# Fitting a nanobody to the helices of ComFB

How does a binder grip a surface that mixes charged side chains with greasy ones? Nonpolar patches reward burial, but a buried charge needs a partner to replace its water. That is the problem posed by this largely helical site on competence protein ComFB from Paenibacillaceae.

Target sequence: MVRNLMEEIVKQCLDEMMGAQESLKGCDVKTQDDIMAIALNSLPPKYVSSLQGEMFIKAQAQQMKPEVYRELSLAAEKVLNYSRKSEFQQPSE

Starting nanobody: QVQLVESGGGLVQAGGSLRLSCAASGFTGIPLRSYWYRQAPGKEREWVAAIYSFGDITEYADSVKGRFTISRDNAKNTVYLQMNSLKPEDTAVYYCYVFFRRGYWGQGTQVTVSA

Co-folded model of the target and the binder:
């Protein structure tokens, strides 16, 4: 079965960031899903179809994490800014 | 109430160095991202550098790579920009921008590099 291992890596990284970053603590599931979607669309997918392929990609996961953290940080800023802008972009602003 | 106060600007001769500071108050914890921007007279504000709170990631505009270094002191809630090998083209008002749960701008600090 073909699957994208980047989804697992991104989820793990987001969980780490949410545990360590006060700015992300307590964000709801919708916000998390929006953040993950934006980040995944900005990252190269890592499709695998075998145990050997999975082991190869997982061995490289630590080297991928800086880029994943970067994209998650960018995504979080976009999602949180979008919510703020939507709230404040009334005609009276 | 969040406040960002930049400092460390001034007049310096080409080839010289300055260290800018951006002290943040009014929130607890480490910002998600911190940035330096600059705006020269008659030009649009441009991004200079970014530091991400997670993963010790830093990024720089091509025009400053190798000369500028962004860093953060989490205990002081302060972001720094070390500027070396300054050129007249670096003359601008430098702005701190910090994203915690929303974005905040500082008032700016003037940097002037004379030939």
């Amino acid at each position: 079965m073909v699957r994208n291992l980047m989804e697992e890596i991104v989820k793990q990284c987001l969980d780490e960031m949410m545990g360590a970053q006060e700015s992300l603590k307590g964000c709801d599931v919708k916000t998390q899903d929006d953040i993950m979607a934006i980040a995944l669309n900005s990252l190269p997918p890592k499709y695998v179809s075998s145990l050997q392929g999975e082991m190869f990609i997982k061995a490289q996961a630590q080297q991928m994490k800086p880029e994943v953290y970067r994209e998650l940080s960018l995504a979080a800023e976009k999602v949180l800014n979008y919510s703020r802008k939507s709230e404040f972009q009334q005609p009276s602003e | 109430q969040v406040q960002l106060v930049e400092s460390g600007g001034g007049l310096v001769q080409a080839g010289g160095s300055l260290r800018l500071s951006c002290a943040a108050s009014g929130f607890t914890g480490i910002p998600l991202r911190s940035y330096w921007y600059r705006q020269a007279p008659g030009k649009e504000r441009e991004w200079v550098a970014a530091i991400y709170s997670f993963g010790d990631i830093t990024e720089y505009a091509d025009s400053v790579k190798g000369r500028f270094t962004i860093s953060r002191d989490n205990a002081k809630n302060t972001v720094y920009l070390q500027m070396n090998s300054l050129k007249p083209e670096d003359t601008a008002v430098y702005y701190c921008y910090v994203f915690f749960r929303r974005g905040y701008w500082g008032q700016g600090t003037q940097v002037t590099v004379s030939a």

All structures and outcomes here come from computation, and none from experiment. Numbering runs sequentially along each chain, without an antibody scheme. Substitutions are always in the binder, and each mutant is compared with the parent, the best design up to that point.

## CDR1 and CDR2 along the helices

Where does a mutant with R to S at position 33 and I to L at 57 stand? Binder R33 forms a salt bridge with target E77 and lies against S73 and L74, while I57 touches target P66 and R70. The prediction puts it ahead, and it becomes the parent. S33 hydrogen-bonds to E77, L57 keeps R70, and binder Y97 gains a hydrogen bond to target N81. The smaller serine may let the binder settle closer, though neither substitution is tested alone.

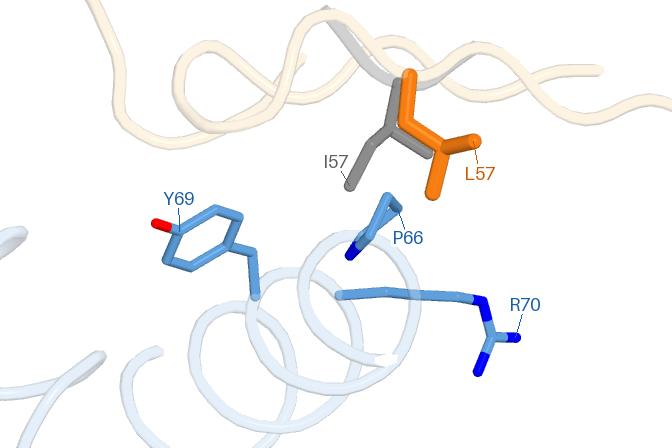
I to L at 57 beside target P66, Y69 and R70, with the old side chain gray, the new one orange and target residues blue. Throughout, dashed lines are the polar contacts of just the one model drawn; some don't hold up in repeat predictions, and the text doesn't count them.

What follows from Y to H at position 52, F to Y at 54 and G to L at 55? Binder Y52 rests on target R70 and L74, F54 covers E16, M17 and Y69, and G55 grazes Y69. Predicted binding is about unaltered, so the parent stays. H52 hydrogen-bonds to target S73, Y54 adds A20 and Q21, and L55 leans on Y69. Hydrogen bonds lost elsewhere, to Q21 and N81, may cancel these gains.

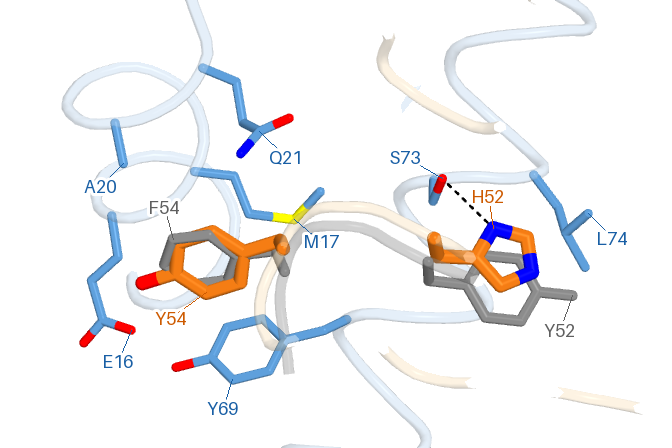
F to Y at 54 and Y to H at 52, with target M17, Q21, Y69 and S73.

## Around target E77 and N81

Does affinity survive S to P at position 33 and G to F at 103? Binder S33 bonds to target E77, and the backbone of G103 to N81. No, predicted affinity drops sharply, and no reliable complex emerges. Proline has no hydroxyl to offer, and phenylalanine may crowd a close backbone approach.

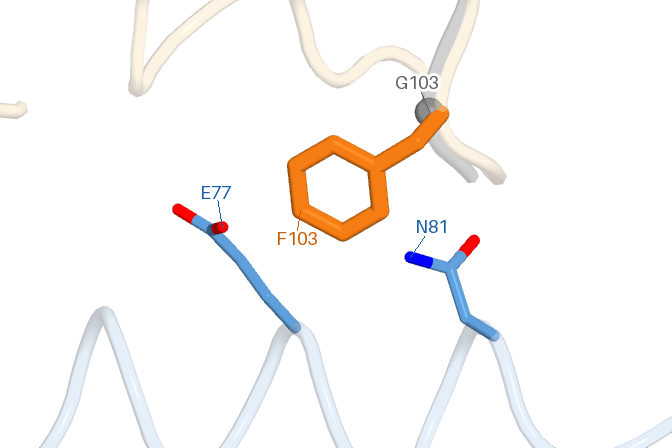
G to F at 103, overlaid on the parent's pose, near target E77 and N81.

Take L to Q at position 32, Y to R at 35 and Y to L at 97: is binding raised, lowered or preserved? Binder L32 touches target Q21 and S73, while Y35 and Y97 hydrogen-bond to E77 and N81. It is predicted to fall steeply, leaving the binder's placement uncertain. Arginine could in principle pair with E77, so the fault may lie in its fit or in the other substitutions.

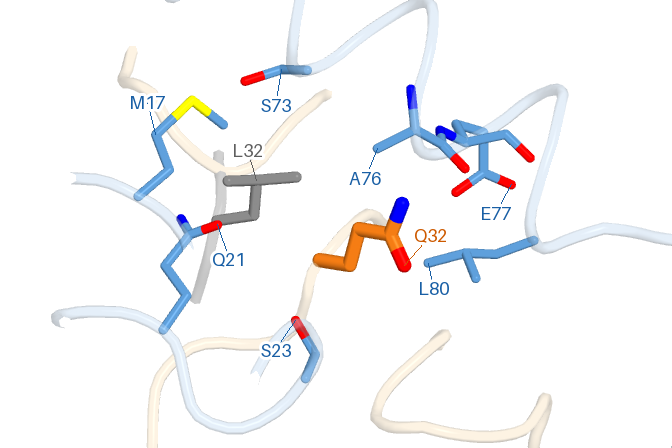
L to Q at 32 among target Q21, S23, S73 and E77.

How do F to I at position 99 and R to K at 102 compare with the parent? Binder F99 spans target E77, L80 and N81, and R102 sits near the like-charged R84. The mutant is modelled far behind, without a dependable binding mode. Since lysine keeps the charge, losing the flat ring is the likelier cause.

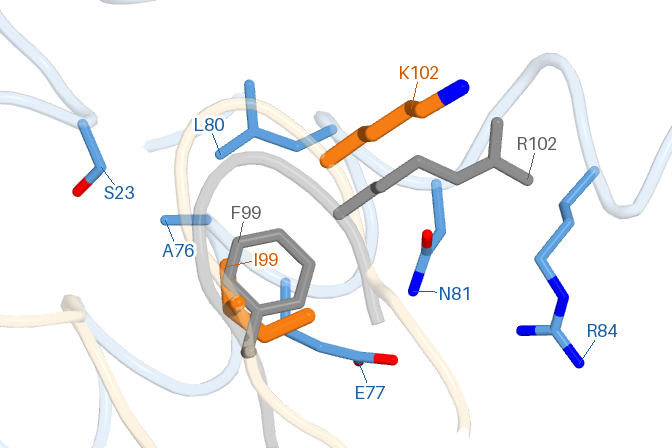
F to I at 99 and R to K at 102, with target E77, L80, N81 and R84.

## The M17 and Y69 patch and its neighbours

What is the consequence of S to L at position 33 and F to H at 54? Binder S33 bonds to target E77, and F54 lies over E16, M17 and Y69. Expected binding is greatly reduced, and the binder finds no clear seat. The pair plausibly mismatches both spots, putting grease beside a carboxylate and a polar ring on a mostly nonpolar patch.

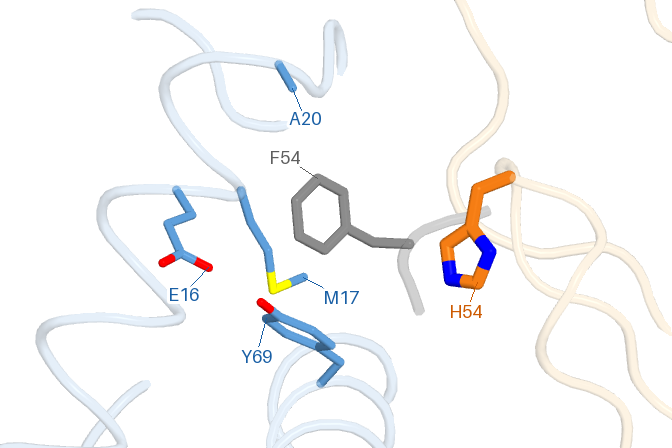
F to H at 54, overlaid on the parent's pose, by target E16, M17, A20 and Y69.

Is affinity intact after Y to F at position 35, F to Y at 54 and E to Q at 59? Binder Y35 bonds to target E77, F54 covers the M17 patch, and E59 pairs with R70. No, computed affinity falls heavily, with no trustworthy pose. Y54 appears earlier in a mutant level with the parent, so suspicion falls on the missing hydroxyl at 35 and charge at 59.

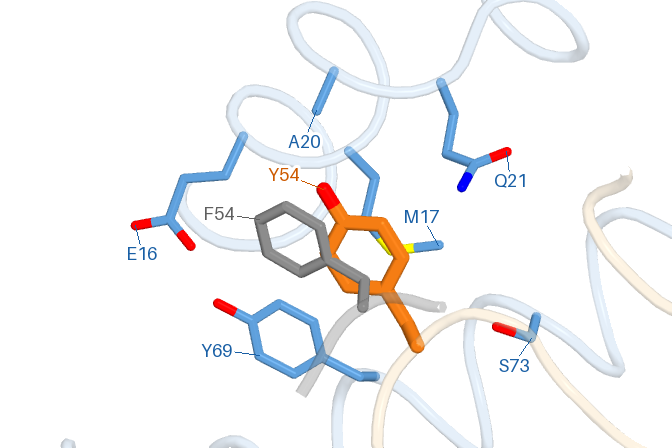
F to Y at 54 facing target M17, A20, Q21 and Y69.

Do I to R at position 30, L to W at 32 and F to I at 54 help, hurt or change nothing? The backbone of binder I30 bonds to target Q21, L32 touches Q21 and S73, and F54 meets E16, M17 and Y69. They hurt predicted binding badly, and the docking is unresolved. Tryptophan may be too bulky here, but the blame cannot be separated.

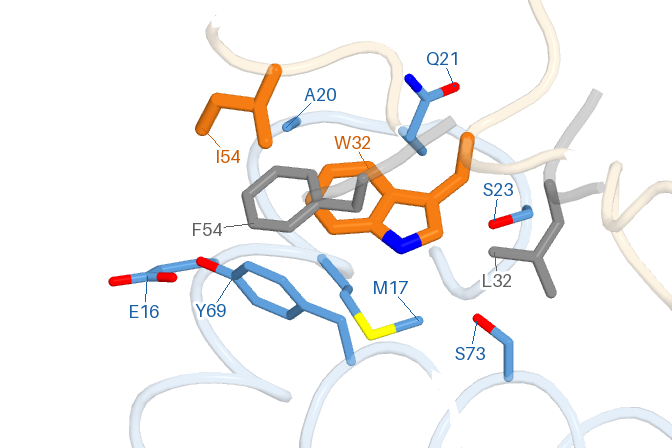
L to W at 32 and F to I at 54, with target M17, Q21, Y69 and S73.

## From target R70 across to E22

Where do L to W at position 57 and Y to F at 97 leave the design? Binder L57 rests on target R70, and Y97 hydrogen-bonds to N81. It trails the parent in the prediction. W57 spreads over target P66, E67 and R70, but F97 has no lasting contact. The extra surface apparently fails to repay the lost hydroxyl.

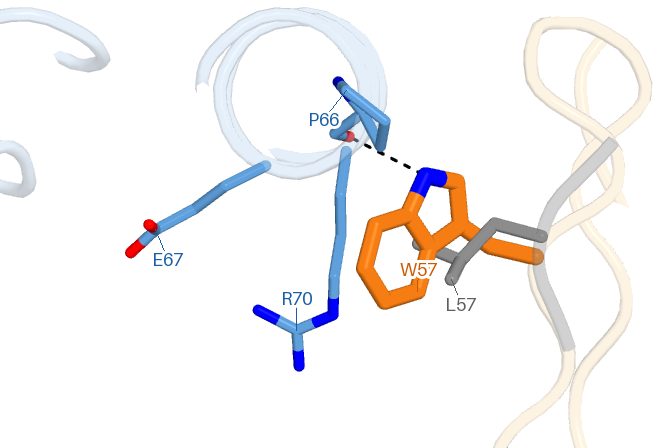
L to W at 57 against target P66, E67 and R70.

What comes of Y to T at position 35 and F to G at 99? Both binder rings lie against target E77, and F99 also reaches L80 and N81. Modelled binding is much weaker, with no convincing arrangement. Removing both rings probably hollows out the middle of the interface.

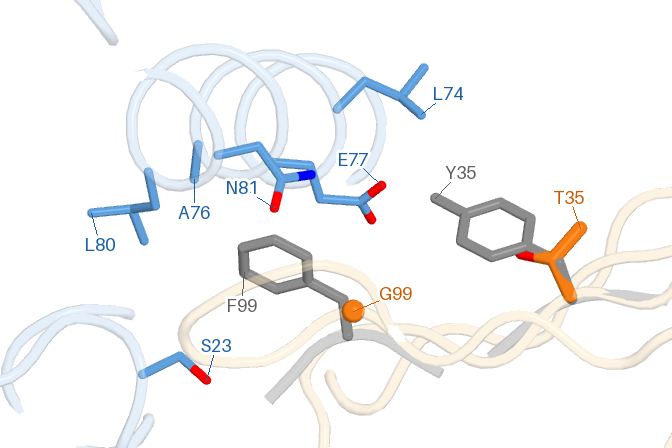
F to G at 99 and Y to T at 35, overlaid on the parent's pose, near target L74, E77, L80 and N81.

Does affinity hold with P to A at position 31 and F to K at 54? The backbone of binder P31 bonds to target Q21, and F54 covers E16, M17 and Y69. No, a large drop is predicted, and the pose is in doubt. Lysine may bury a charge against M17 and Y69, while alanine may loosen CDR1.

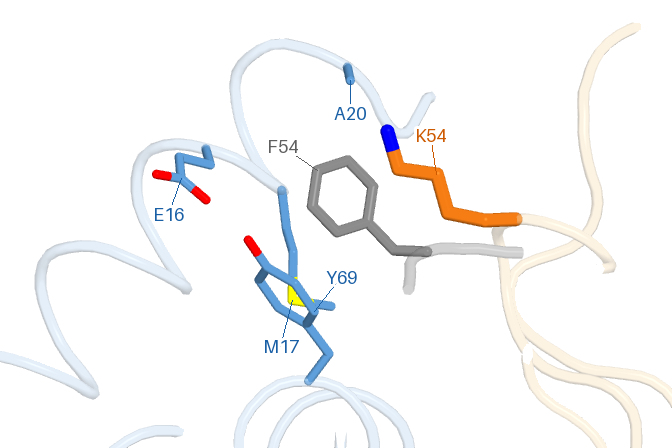
F to K at 54, overlaid on the parent's pose, beside target E16, M17 and Y69.

Consider S to A at position 33 and R to S at 101: does binding rise, fall or hold? Binder S33 bonds to target E77, while R101 makes a salt bridge with E22 and a backbone hydrogen bond to S23. It falls in the model. A33 loses touch, S101 merely rests on S23, and bonds to target Q21 vanish elsewhere. Releasing both acidic partners is a likely reason.

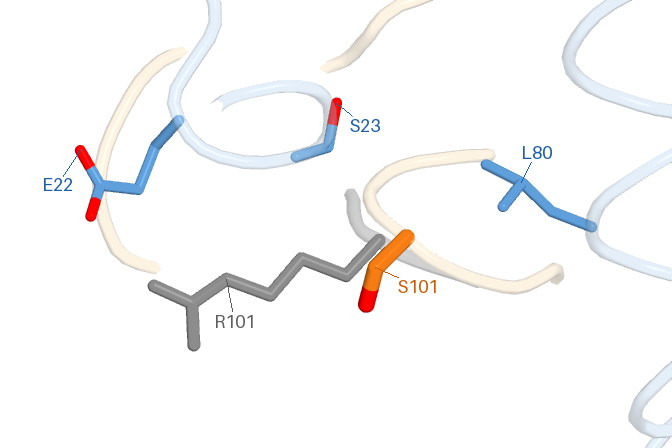
R to S at 101 near target E22, S23 and L80.

## CDR2 and the flanking contacts

How do Y to F at position 52 and F to M at 54 rank? Binder Y52 lies on target R70 and L74, and F54 on E16, M17 and Y69. This mutant is predicted to lead, and it is the new parent. F52 adds target S73, while M54 fits against M17, Q21 and Y69. Shedding a hydroxyl with no steady partner may ease burial, and flexible methionine may follow the surface better.

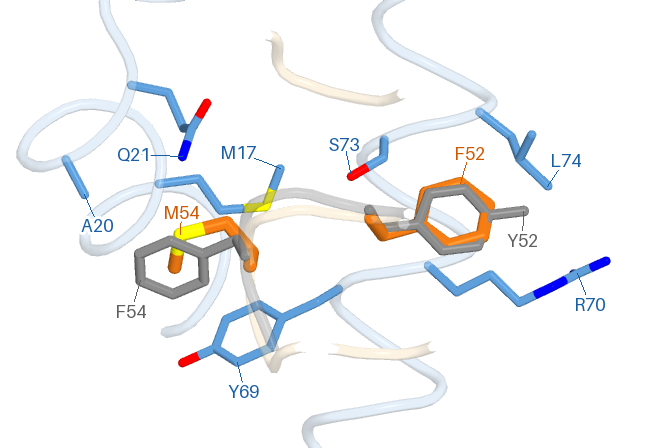
F to M at 54 and Y to F at 52, with target M17, Q21, Y69, R70 and L74.

What is the effect of S to T at position 33 and R to Y at 102? Binder S33 bonds to target E77, and R102 leans on R84. Predicted binding is reduced. T33 keeps the bond and Y102 reaches target F88, but hydrogen bonds from binder Y97 to N81 and R101 to S23 disappear. Threonine's extra methyl may nudge the binder out of register.

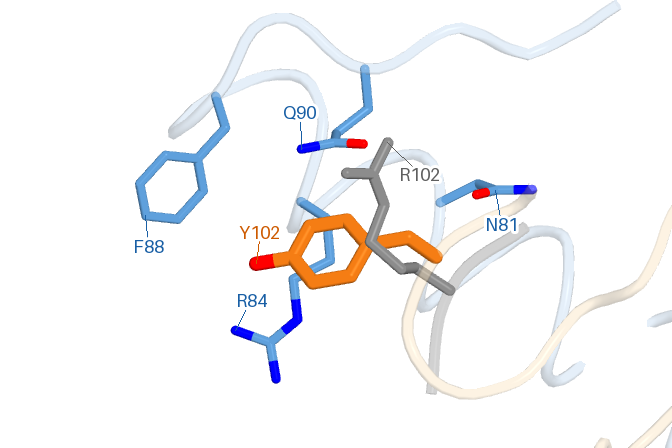
R to Y at 102 beside target N81, R84 and F88.

Is affinity preserved by M to F at position 54, G to P at 55 and L to I at 57? Binder M54 touches target M17, Q21 and Y69, G55 skims Y69, and L57 meets R70. No, expected affinity drops. F54 trades Q21 for E16 and A20, P55 presses on Y69, and I57 swaps R70 for P66. Both reversions undo parts of earlier gains, and proline may strain the turn.

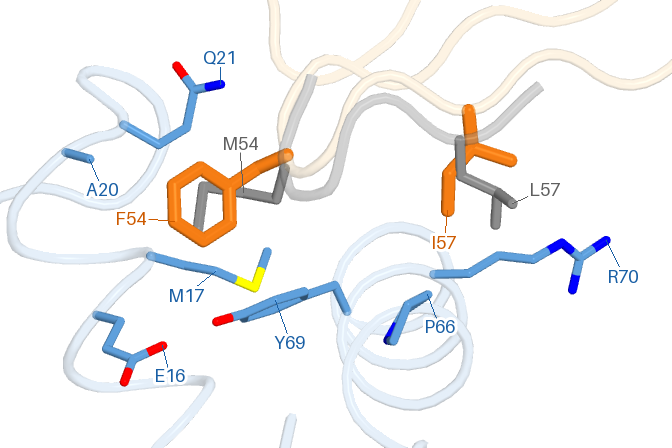
M to F at 54 and L to I at 57, with target M17, Q21, P66, Y69 and R70.

## Target E77 and the stretch toward F88

Do S to T at position 33 and T to I at 58 strengthen, weaken or maintain binding? Binder S33 bonds to target E77, while T58 has no regular partner. They weaken it greatly in the prediction, and no firm pose results. T33 bonds to E77 in an earlier mutant, so contacts do not explain a loss this large.

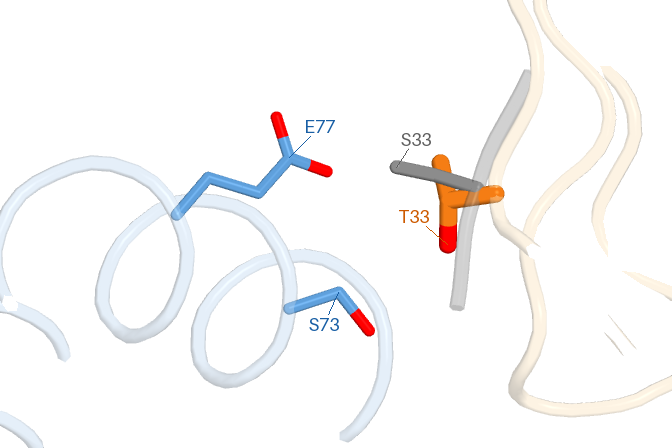
S to T at 33, overlaid on the parent's pose, by target S73 and E77.

Where does a mutant with S to Q at position 33 and Y to N at 35 land? Both binder residues hydrogen-bond to target E77, and Y35 also touches L74. It lands far behind in computed binding. Q33 bonds to E77 and the backbone of target S73, but N35 loses contact, and links to N81 and E22 break elsewhere. Asparagine seems too short, and glutamine may prop the surfaces apart.

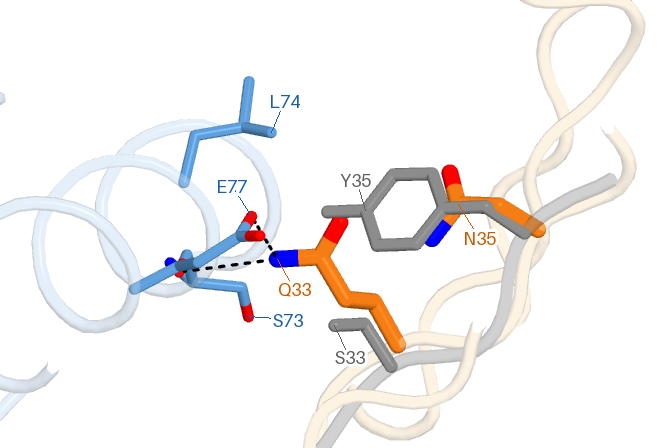
S to Q at 33 and Y to N at 35, with target S73, L74 and E77.

What results from Y to K at position 35, R to Y at 102 and Y to W at 104? Binder Y35 contacts target L74 and E77, R102 leans on R84, and Y104 has no steady partner. Predicted binding is enhanced, and all three are kept. K35 forms a salt bridge with E77, Y102 lies along target N81, R84, K85, F88 and Q89, and W104 meets F88. Binder R101 switches its salt bridge from E22 to E87. Y102 also occurs in a weaker mutant, so the gain probably depends on its company.

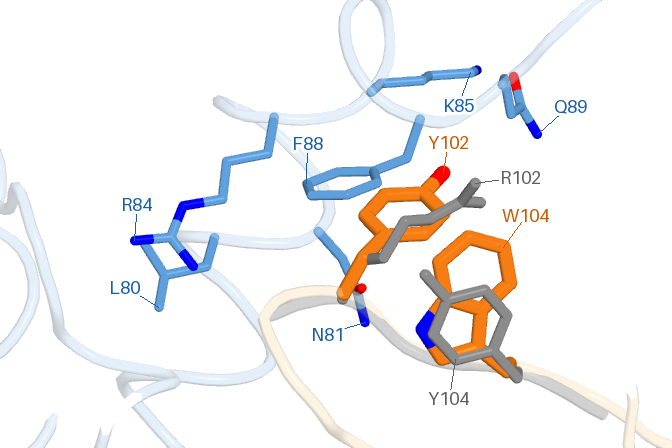
R to Y at 102 and Y to W at 104, with target N81, R84, K85, F88 and Q89.

## What the target wants

This last mutant is the best overall, with a confidently modelled interface and predicted binding far better than the start's.

Final nanobody: QVQLVESGGGLVQAGGSLRLSCAASGFTGIPLSSKWYRQAPGKEREWVAAIFSMGDLTEYADSVKGRFTISRDNAKNTVYLQMNSLKPEDTAVYYCYVFFRYGWWGQGTQVTVSA

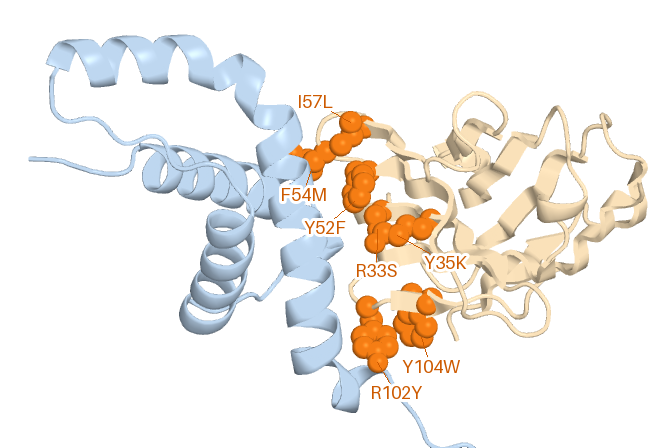
The final complex, with the target pale blue, the binder pale orange and side chains that differ from the start as orange spheres.

The predictions favor meeting target E77 with a small hydroxyl at binder position 33 and a long hydrogen-bond donor at 35, lysine in the best design. They favor nonpolar F52, M54 and L57 over the target surface from M17 to L74, with binder E59 pairing with R70. In CDR3, they favor keeping Y97 and G103 for target N81, F99 for L80 and R101 for a nearby glutamate, with aromatics at 102 and 104 against target F88.

They disfavor replacing serine at 33, shortening 35, putting lysine or histidine at 54, and removing the ring at 99 or the hydroxyl at 97. Because every mutant combines substitutions, each single-position preference remains an inference.